# Redesigning a minibinder for fructose-bisphosphate aldolase

The target was fructose-bisphosphate aldolase from *Pseudomonas gingeri*.

Target sequence: MNTEHIPRRFIPMDSVSTELPVLYIDRNAPLVDLHACVSERMRAVNKLMTLFTCSKLSDSDPQDLGNIAAISRLLLQDASDVFDVIEIRGFESKRIEL

Starting minibinder: MREARRRHERFAREFERLFEESGAGEDPELREAFLLARDLAARAFNFAEFIEDPGLKELKYELMREQYEKALEALRALAERRRRR

Predicted complex (target, then binder):
Amino acid sequence: MNTEHIPRRFIPMDSVSTELPVLYIDRNAPLVDLHACVSERMRAVNKLMTLFTCSKLSDSDPQDLGNIAAISRLLLQDASDVFDVIEIRGFESKRIEL
Amino acid sequence: MREARRRHERFAREFERLFEESGAGEDPELREAFLLARDLAARAFNFAEFIEDPGLKELKYELMREQYEKALEALRALAERRRRR
Repeated sequence: MNTEHIPRRFIPMDSVSTELPVLYIDRNAPLVDLHACVSERMRAVNKLMTLFTCSKLSDSDPQDLGNIAAISRLLLQDASDVFDVIEIRGFESKRIEL
Repeated sequence: MREARRRHERFAREFERLFEESGAGEDPELREAFLLARDLAARAFNFAEFIEDPGLKELKYELMREQYEKALEALRALAERRRRR
């Protein structure tokens, strides 16, 4: 099949609470920006894990631990969705950049 | 490259051990968060294999390493708290 028309540019992000996707990934964004998007979310979770390990927040309140996990899950799911796009583009440009 | 693969395999084994010891998998929200973190780090390792630029390749290995280290630190903290109960 020929894909001369531009492939779908905006890739929907996973959405559990809505009937239709609301957030989209710009598939045509510069690759460095897609990587930055993944990295900043992973680093945010790393900071959250550090807060958990260095504070009494998670020692004394099970709801705080659940909140940290829920926040981490959201950020990591977003990162995973963006990384899916990176993997597709990375394999498509393997000969050139990788 | 072989060093990075051996490091990843060591991280993955330690993650599995601490994930079990900590009981993190017993709470669905903790389980999902930790497994996502592990899976994303593993995917970053696998993707780095295809990166030809040595500097960028090393940056991706560092990102994966940092994520594993932070996740392992959190799992160790959970395991210790479980033992204190």

All structures and binding effects described here were predicted by computation, and none was measured.

## Binder helices 2 and 3

Following p.Ala37Ile, p.Leu40Ala, p.Lys70Gly and p.Ala74Gly in the first trial, the modelled complex was far less stable. Binder Ile37 gained packing against target Leu76, but Ala40 could not replace the leucine that had rested on target Met42 and Phe83. The glycines gave up a hydrogen bond to target Thr50 and packing on target Asn46 and Phe52, and may also have loosened helix 3. The starting design remained the parent sequence, the best so far and the basis for the next trial.

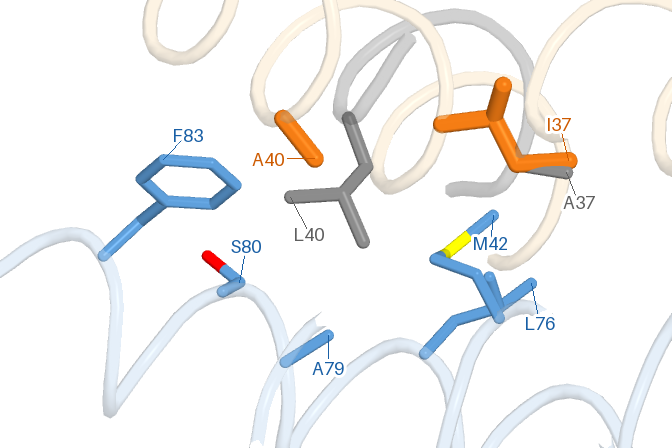
The substitutions p.Leu40Ala and p.Ala37Ile near target Met42, Leu76 and Phe83, with old side chains gray, new ones orange and target residues blue. Throughout, dashed lines are the polar contacts of just the one model drawn; the description keeps to bonds found in a majority of the models.

In silico, p.Arg43His with p.Phe47Leu lowered affinity sharply. In the parent sequence, Arg43 hydrogen-bonded to target Ser80 and formed salt bridges with target Asp84 and Glu87, while Phe47 lay against a target patch including His35, Phe83 and Ile86. The smaller replacements probably lacked that reach, although the variant could not be placed reliably.

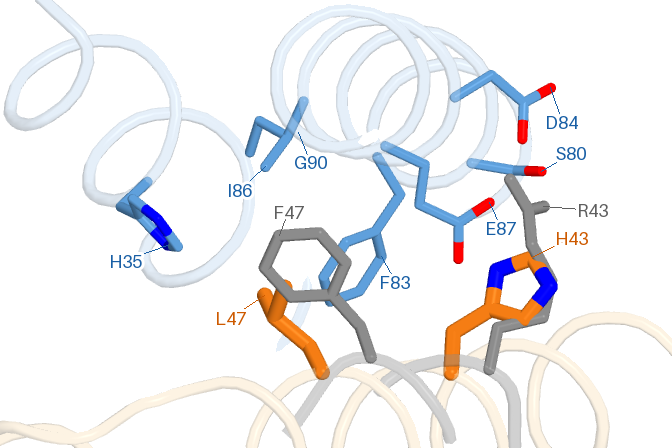
The sites of p.Phe47Leu and p.Arg43His, with target His35, Phe83, Asp84 and Glu87.

The binder bearing p.Leu30His, p.Arg43Lys, p.Glu52Gln and p.Glu66Gln was predicted to stick less well than the parent sequence. Binder Lys43 kept only the salt bridge to target Asp84, suggesting that charge alone could not replace arginine's broad guanidinium group. Binder His30 also lost target Leu65, and a new hydrogen bond from binder Gln52 to target Glu97 apparently did not compensate.

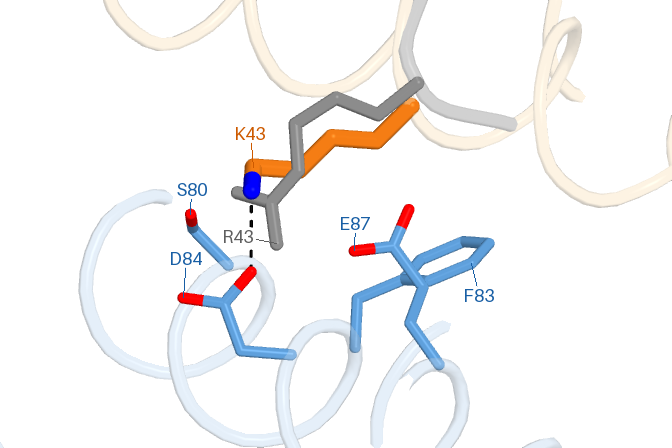
The substitution p.Arg43Lys beside target Ser80, Phe83, Asp84 and Glu87.

Introduced together, p.Phe34Tyr, p.Leu36Val and p.Lys60Leu severely compromised predicted affinity. Binder Phe34 had touched target Met49, Leu36 had leaned on target Arg73 and Leu76, and Lys60 had hydrogen-bonded to target His35. Leucine cannot make that side-chain bond, but without a trustworthy model of the complex the cause stayed open.

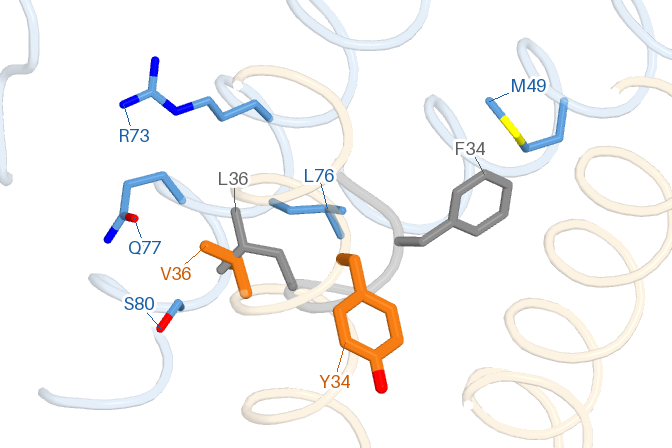
The sites of p.Leu36Val and p.Phe34Tyr, with target Met49, Arg73 and Leu76.

With p.Leu36Ile and p.Lys70Leu, computed binding went down. Binder Ile36 held on to target Leu76 but lost target Arg73, which also lost its salt bridge to binder Glu32. Branching closer to the backbone may have suited this spot poorly. Binder Leu70, meanwhile, could not hydrogen-bond to target Thr50.

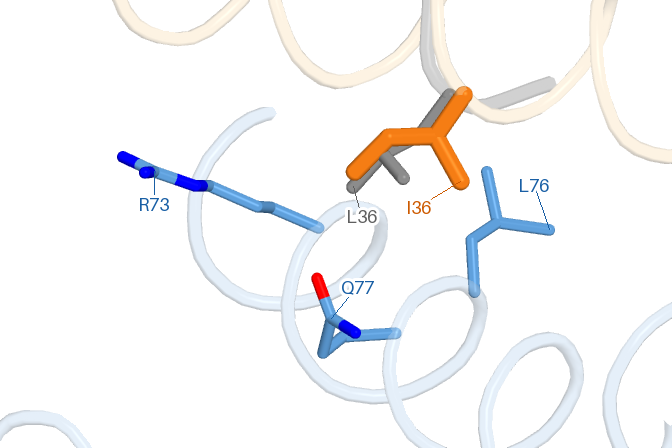
The substitution p.Leu36Ile beside target Arg73, Leu76 and Gln77.

There was reason to expect much weaker binding from p.Glu32Gln, p.Ala33Ile, p.Leu40Gln and p.Phe47Ser. No dependable bound arrangement emerged. Binder Leu40 and Phe47 had covered the hydrophobic surface around target Met42, Phe83 and Ile86, and polar side chains were probably poor replacements. The parent sequence was still the starting design.

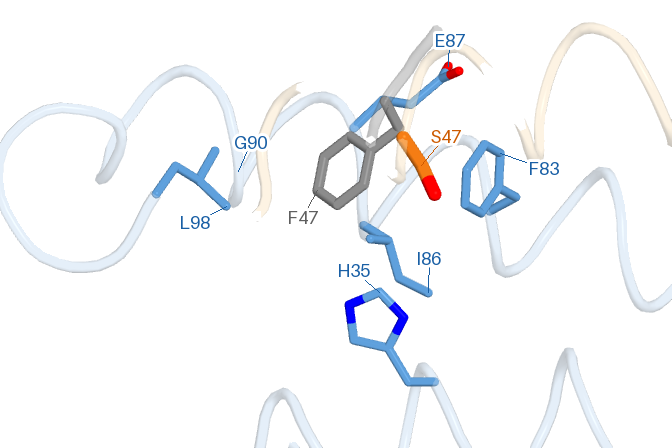
The substitution p.Phe47Ser, with the variant laid onto the earlier design's pose, near target His35, Phe83 and Ile86.

## Around target Leu65 and Asn46

Following p.Leu30Ile and p.Ala44Ser, the modelled complex was more stable, and both substitutions entered the parent sequence. Binder Ile30 kept target Leu65 but lost target Ala69, while binder Ser44 only grazed target Met42 and Phe83. These contacts did not explain the gain.

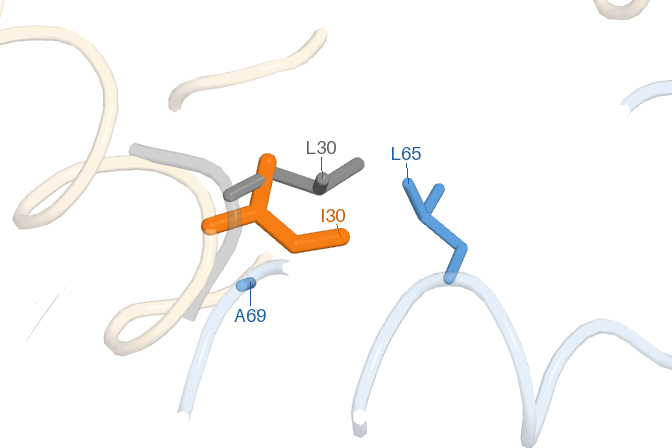
The substitution p.Leu30Ile beside target Leu65 and Ala69.

In silico, p.Ala41Lys with p.Lys70Arg reduced affinity greatly. Binder Arg70 stayed against target Asn46 but lost lysine's packing on target Met49 and its hydrogen bond to target Thr50. Binder Lys41 gained no firm contact and put a charge near hydrophobic target Met42, so either substitution could have been responsible.

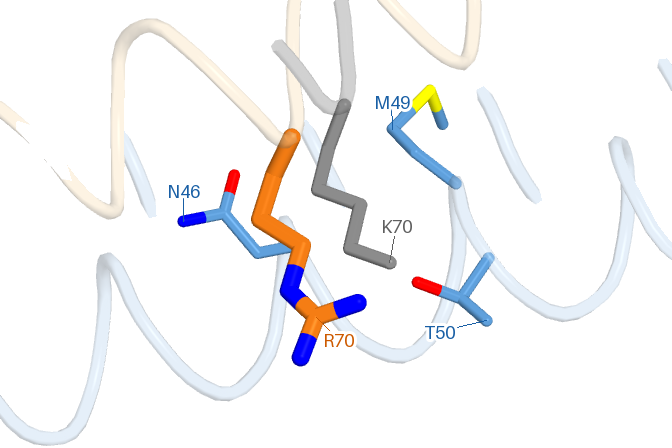
The substitution p.Lys70Arg near target Asn46, Met49 and Thr50.

The binder bearing p.Glu66Leu and p.Glu73Asp was predicted to stick about as well as the parent sequence, which was retained. Binder position 66 traded a salt bridge with target Arg43 for packing on target Asn46. Binder Asp73 settled against target Thr53 and binder Glu29 paired with target Arg73, so gains and losses may have cancelled.

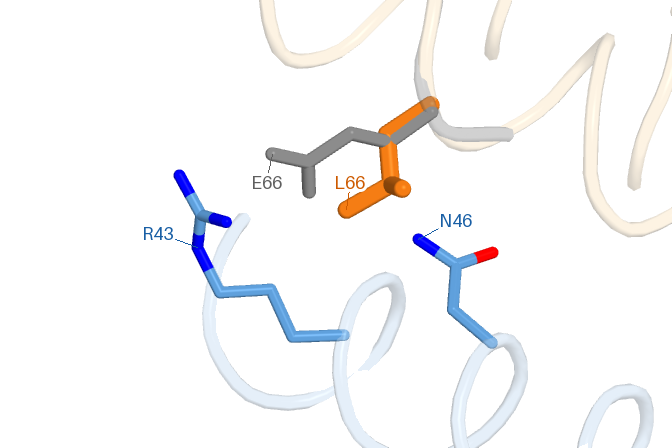
The substitution p.Glu66Leu beside target Arg43 and Asn46.

Introduced into the binder, p.Ile30Leu, p.Lys60His and p.Lys70Ala improved predicted affinity and were carried forward. The restored Leu30 still met target Leu65. Binder His60 preserved the hydrogen bond to target His35 and added packing on target Phe83, a plausible benefit of a polar ring, while binder Phe50 and Leu56 gained contacts nearby. Binder Ala70 still touched target Asn46 and Met49, suggesting that the bond to target Thr50 was dispensable.

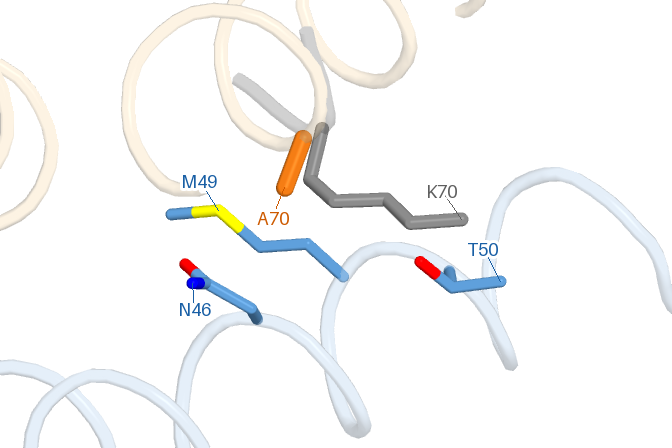
The site of p.Lys70Ala, with target Asn46, Met49 and Thr50.

## Along the target helix bearing Arg73

With p.Leu30Ala, p.Leu36Phe, p.Leu78Phe and p.Arg81Gln, computed binding fell steeply. Binder Phe36 reached target Gln77 and Ser80, but its bulk may have displaced binder Leu40, which lost target Leu76 and Ala79. Binder positions 30 and 78 both let go of target Leu65, and Gln81 lacked arginine's salt bridge to target Asp61.

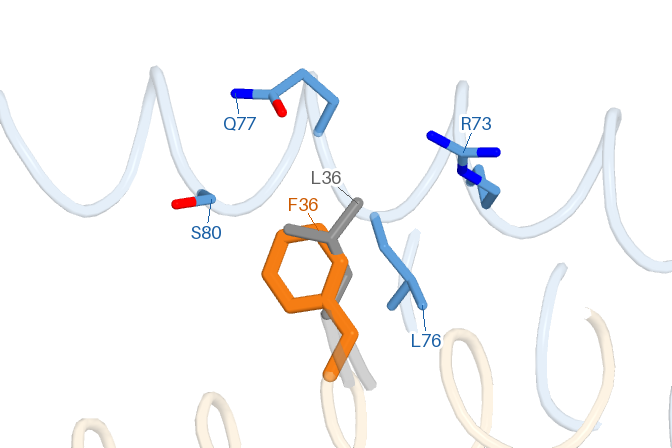
The substitution p.Leu36Phe near target Arg73, Leu76, Gln77 and Ser80.

There was reason to expect weaker binding from p.Leu36Asp and p.Leu56Phe. Binder Asp36 formed a salt bridge with target Arg73, but binder Glu32 lost its own, so the extra charge beside target Leu76 probably bought little. Binder position 56 switched from target His35 to Leu31, and binder Phe47 also lost target His35.

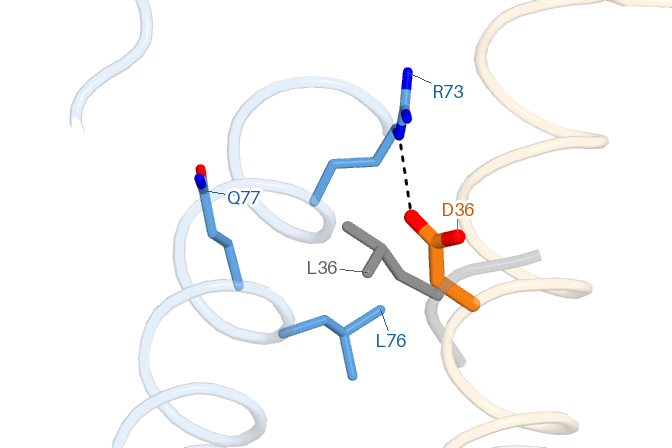
The site of p.Leu36Asp, with target Arg73, Leu76 and Gln77.

Following p.Glu29Met and p.Glu73Val, the modelled complex was less stable. Where the glutamates had only brushed the target, binder Met29 and Val73 rested on target Ala70 and Thr53, respectively. The added contacts did not account for the decline.

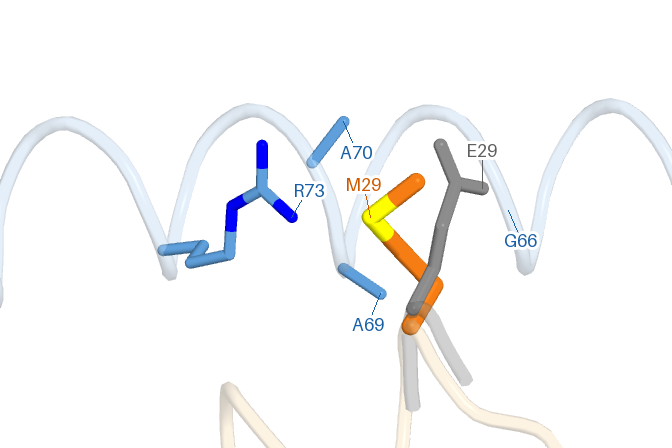
The substitution p.Glu29Met near target Gly66, Ala69, Ala70 and Arg73.

In silico, p.Leu30Trp, p.Glu32Asp and p.Arg43Val cut affinity heavily, leaving the parent sequence unchanged. Binder Val43 still touched target Phe83 but forfeited the polar links to target Ser80, Asp84 and Glu87. The shorter binder Asp32 lost the salt bridge to target Arg73. Binder Trp30 left target Leu65 for Met49, Ile68 and Ala69, apparently too little compensation.

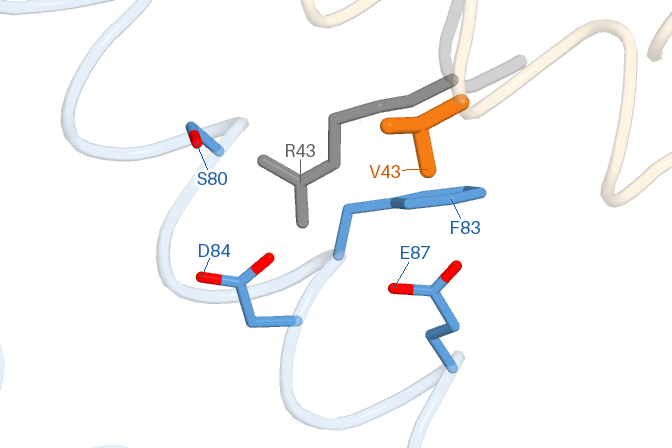
The substitution p.Arg43Val beside target Ser80, Phe83, Asp84 and Glu87.

## Binder helix 3 and the surface around target Met42

The binder bearing p.Ala12Ser, p.Ile51Thr, p.Glu58Ala and p.Gln67Met was predicted to stick better and became the parent sequence. Of these positions, only 67 touched the target steadily. Methionine gave up glutamine's hydrogen bond to target Asn46, kept target Met42 and reached target Val45 and Leu76. A flexible nonpolar chain plausibly suited this hydrophobic patch, though the trial did not isolate its effect.

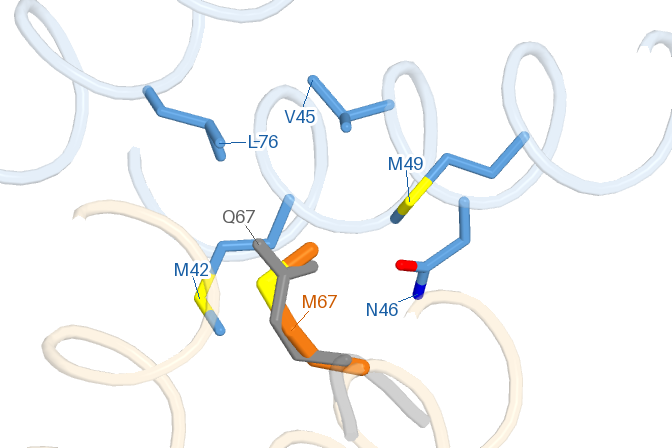
The substitution p.Gln67Met among target Met42, Val45, Asn46, Met49 and Leu76.

Introduced together, p.Glu32Ala and p.Ala70Lys roughly conserved predicted affinity and were not kept. Binder Ala32 lay against target Arg73 as the glutamate had, and this parent sequence had no salt bridge there to lose. Binder Lys70 regained the hydrogen bond to target Thr50 but lost target Met49, perhaps an even exchange.

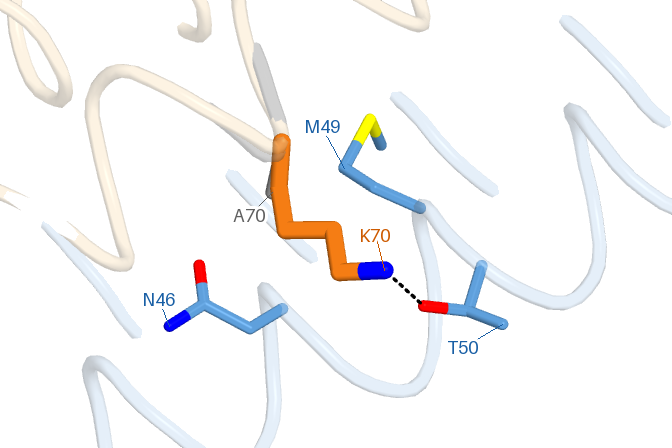
The substitution p.Ala70Lys beside target Asn46, Met49 and Thr50.

With p.Phe47Leu, p.Glu52Asn, p.Leu63Phe and p.Arg81Met, computed binding dropped sharply and the binder shifted. Its Phe63 took over target His35 and Phe83, which binder position 47 had vacated, while binder Leu40 lost target Met42 and Leu76. Binder Met81 lacked arginine's hydrogen bond to the backbone of target Ser58. Moving the aromatic ring between helices may have pushed the interface out of register.

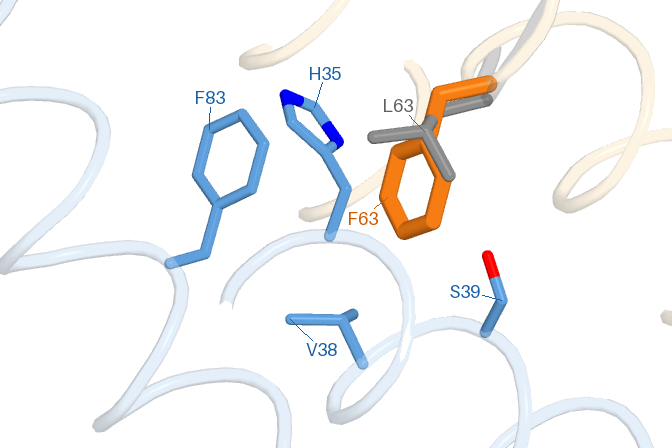
The substitution p.Leu63Phe, with the old binder laid onto the new pose, near target His35, Val38, Ser39 and Phe83.

## The whole interface

The best design overall carried p.Ala12Ser, p.Ala44Ser, p.Ile51Thr, p.Glu58Ala, p.Lys60His, p.Gln67Met and p.Lys70Ala. It was predicted to bind far better than the starting design, with a confidently modelled interface.

Final minibinder: MREARRRHERFSREFERLFEESGAGEDPELREAFLLARDLAARSFNFAEFTEDPGLKALHYELMREMYEAALEALRALAERRRRR

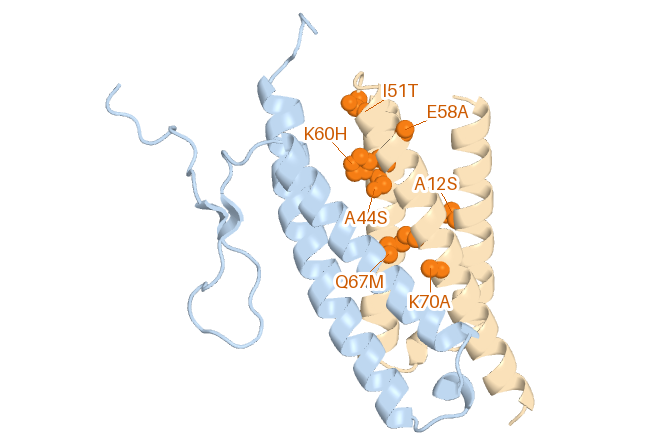
The final complex, with the target pale blue, the binder pale orange and side chains that differ from the start as orange spheres.

Because substitutions always came in groups, preferences at single positions remained inferences. On binder helix 2, the predictions favored leucines at 36 and 40 against the surface around target Leu76 and Met42, and phenylalanine at 47 against target His35, Phe83 and Ile86. They also favored arginine at 43, which could engage target Ser80, Asp84 and Glu87 together.

On binder helix 3, they favored a hydrogen-bonding ring, histidine, at 60 beside target His35, with leucine at 63 and methionine at 67 over target Met42. Alanine or lysine served at binder position 70, and medium-sized aliphatic side chains at 30 and 78 covered target Leu65.

The predictions disfavored designs that shrank binder positions 40 or 47 or made them polar, replaced binder Leu36 or Arg43, put glycines into helix 3, or placed bulky rings at 30, 63 or 78. New contacts at the rim generally counted for less than keeping the hydrophobic center and the salt bridges of binder Arg43 intact.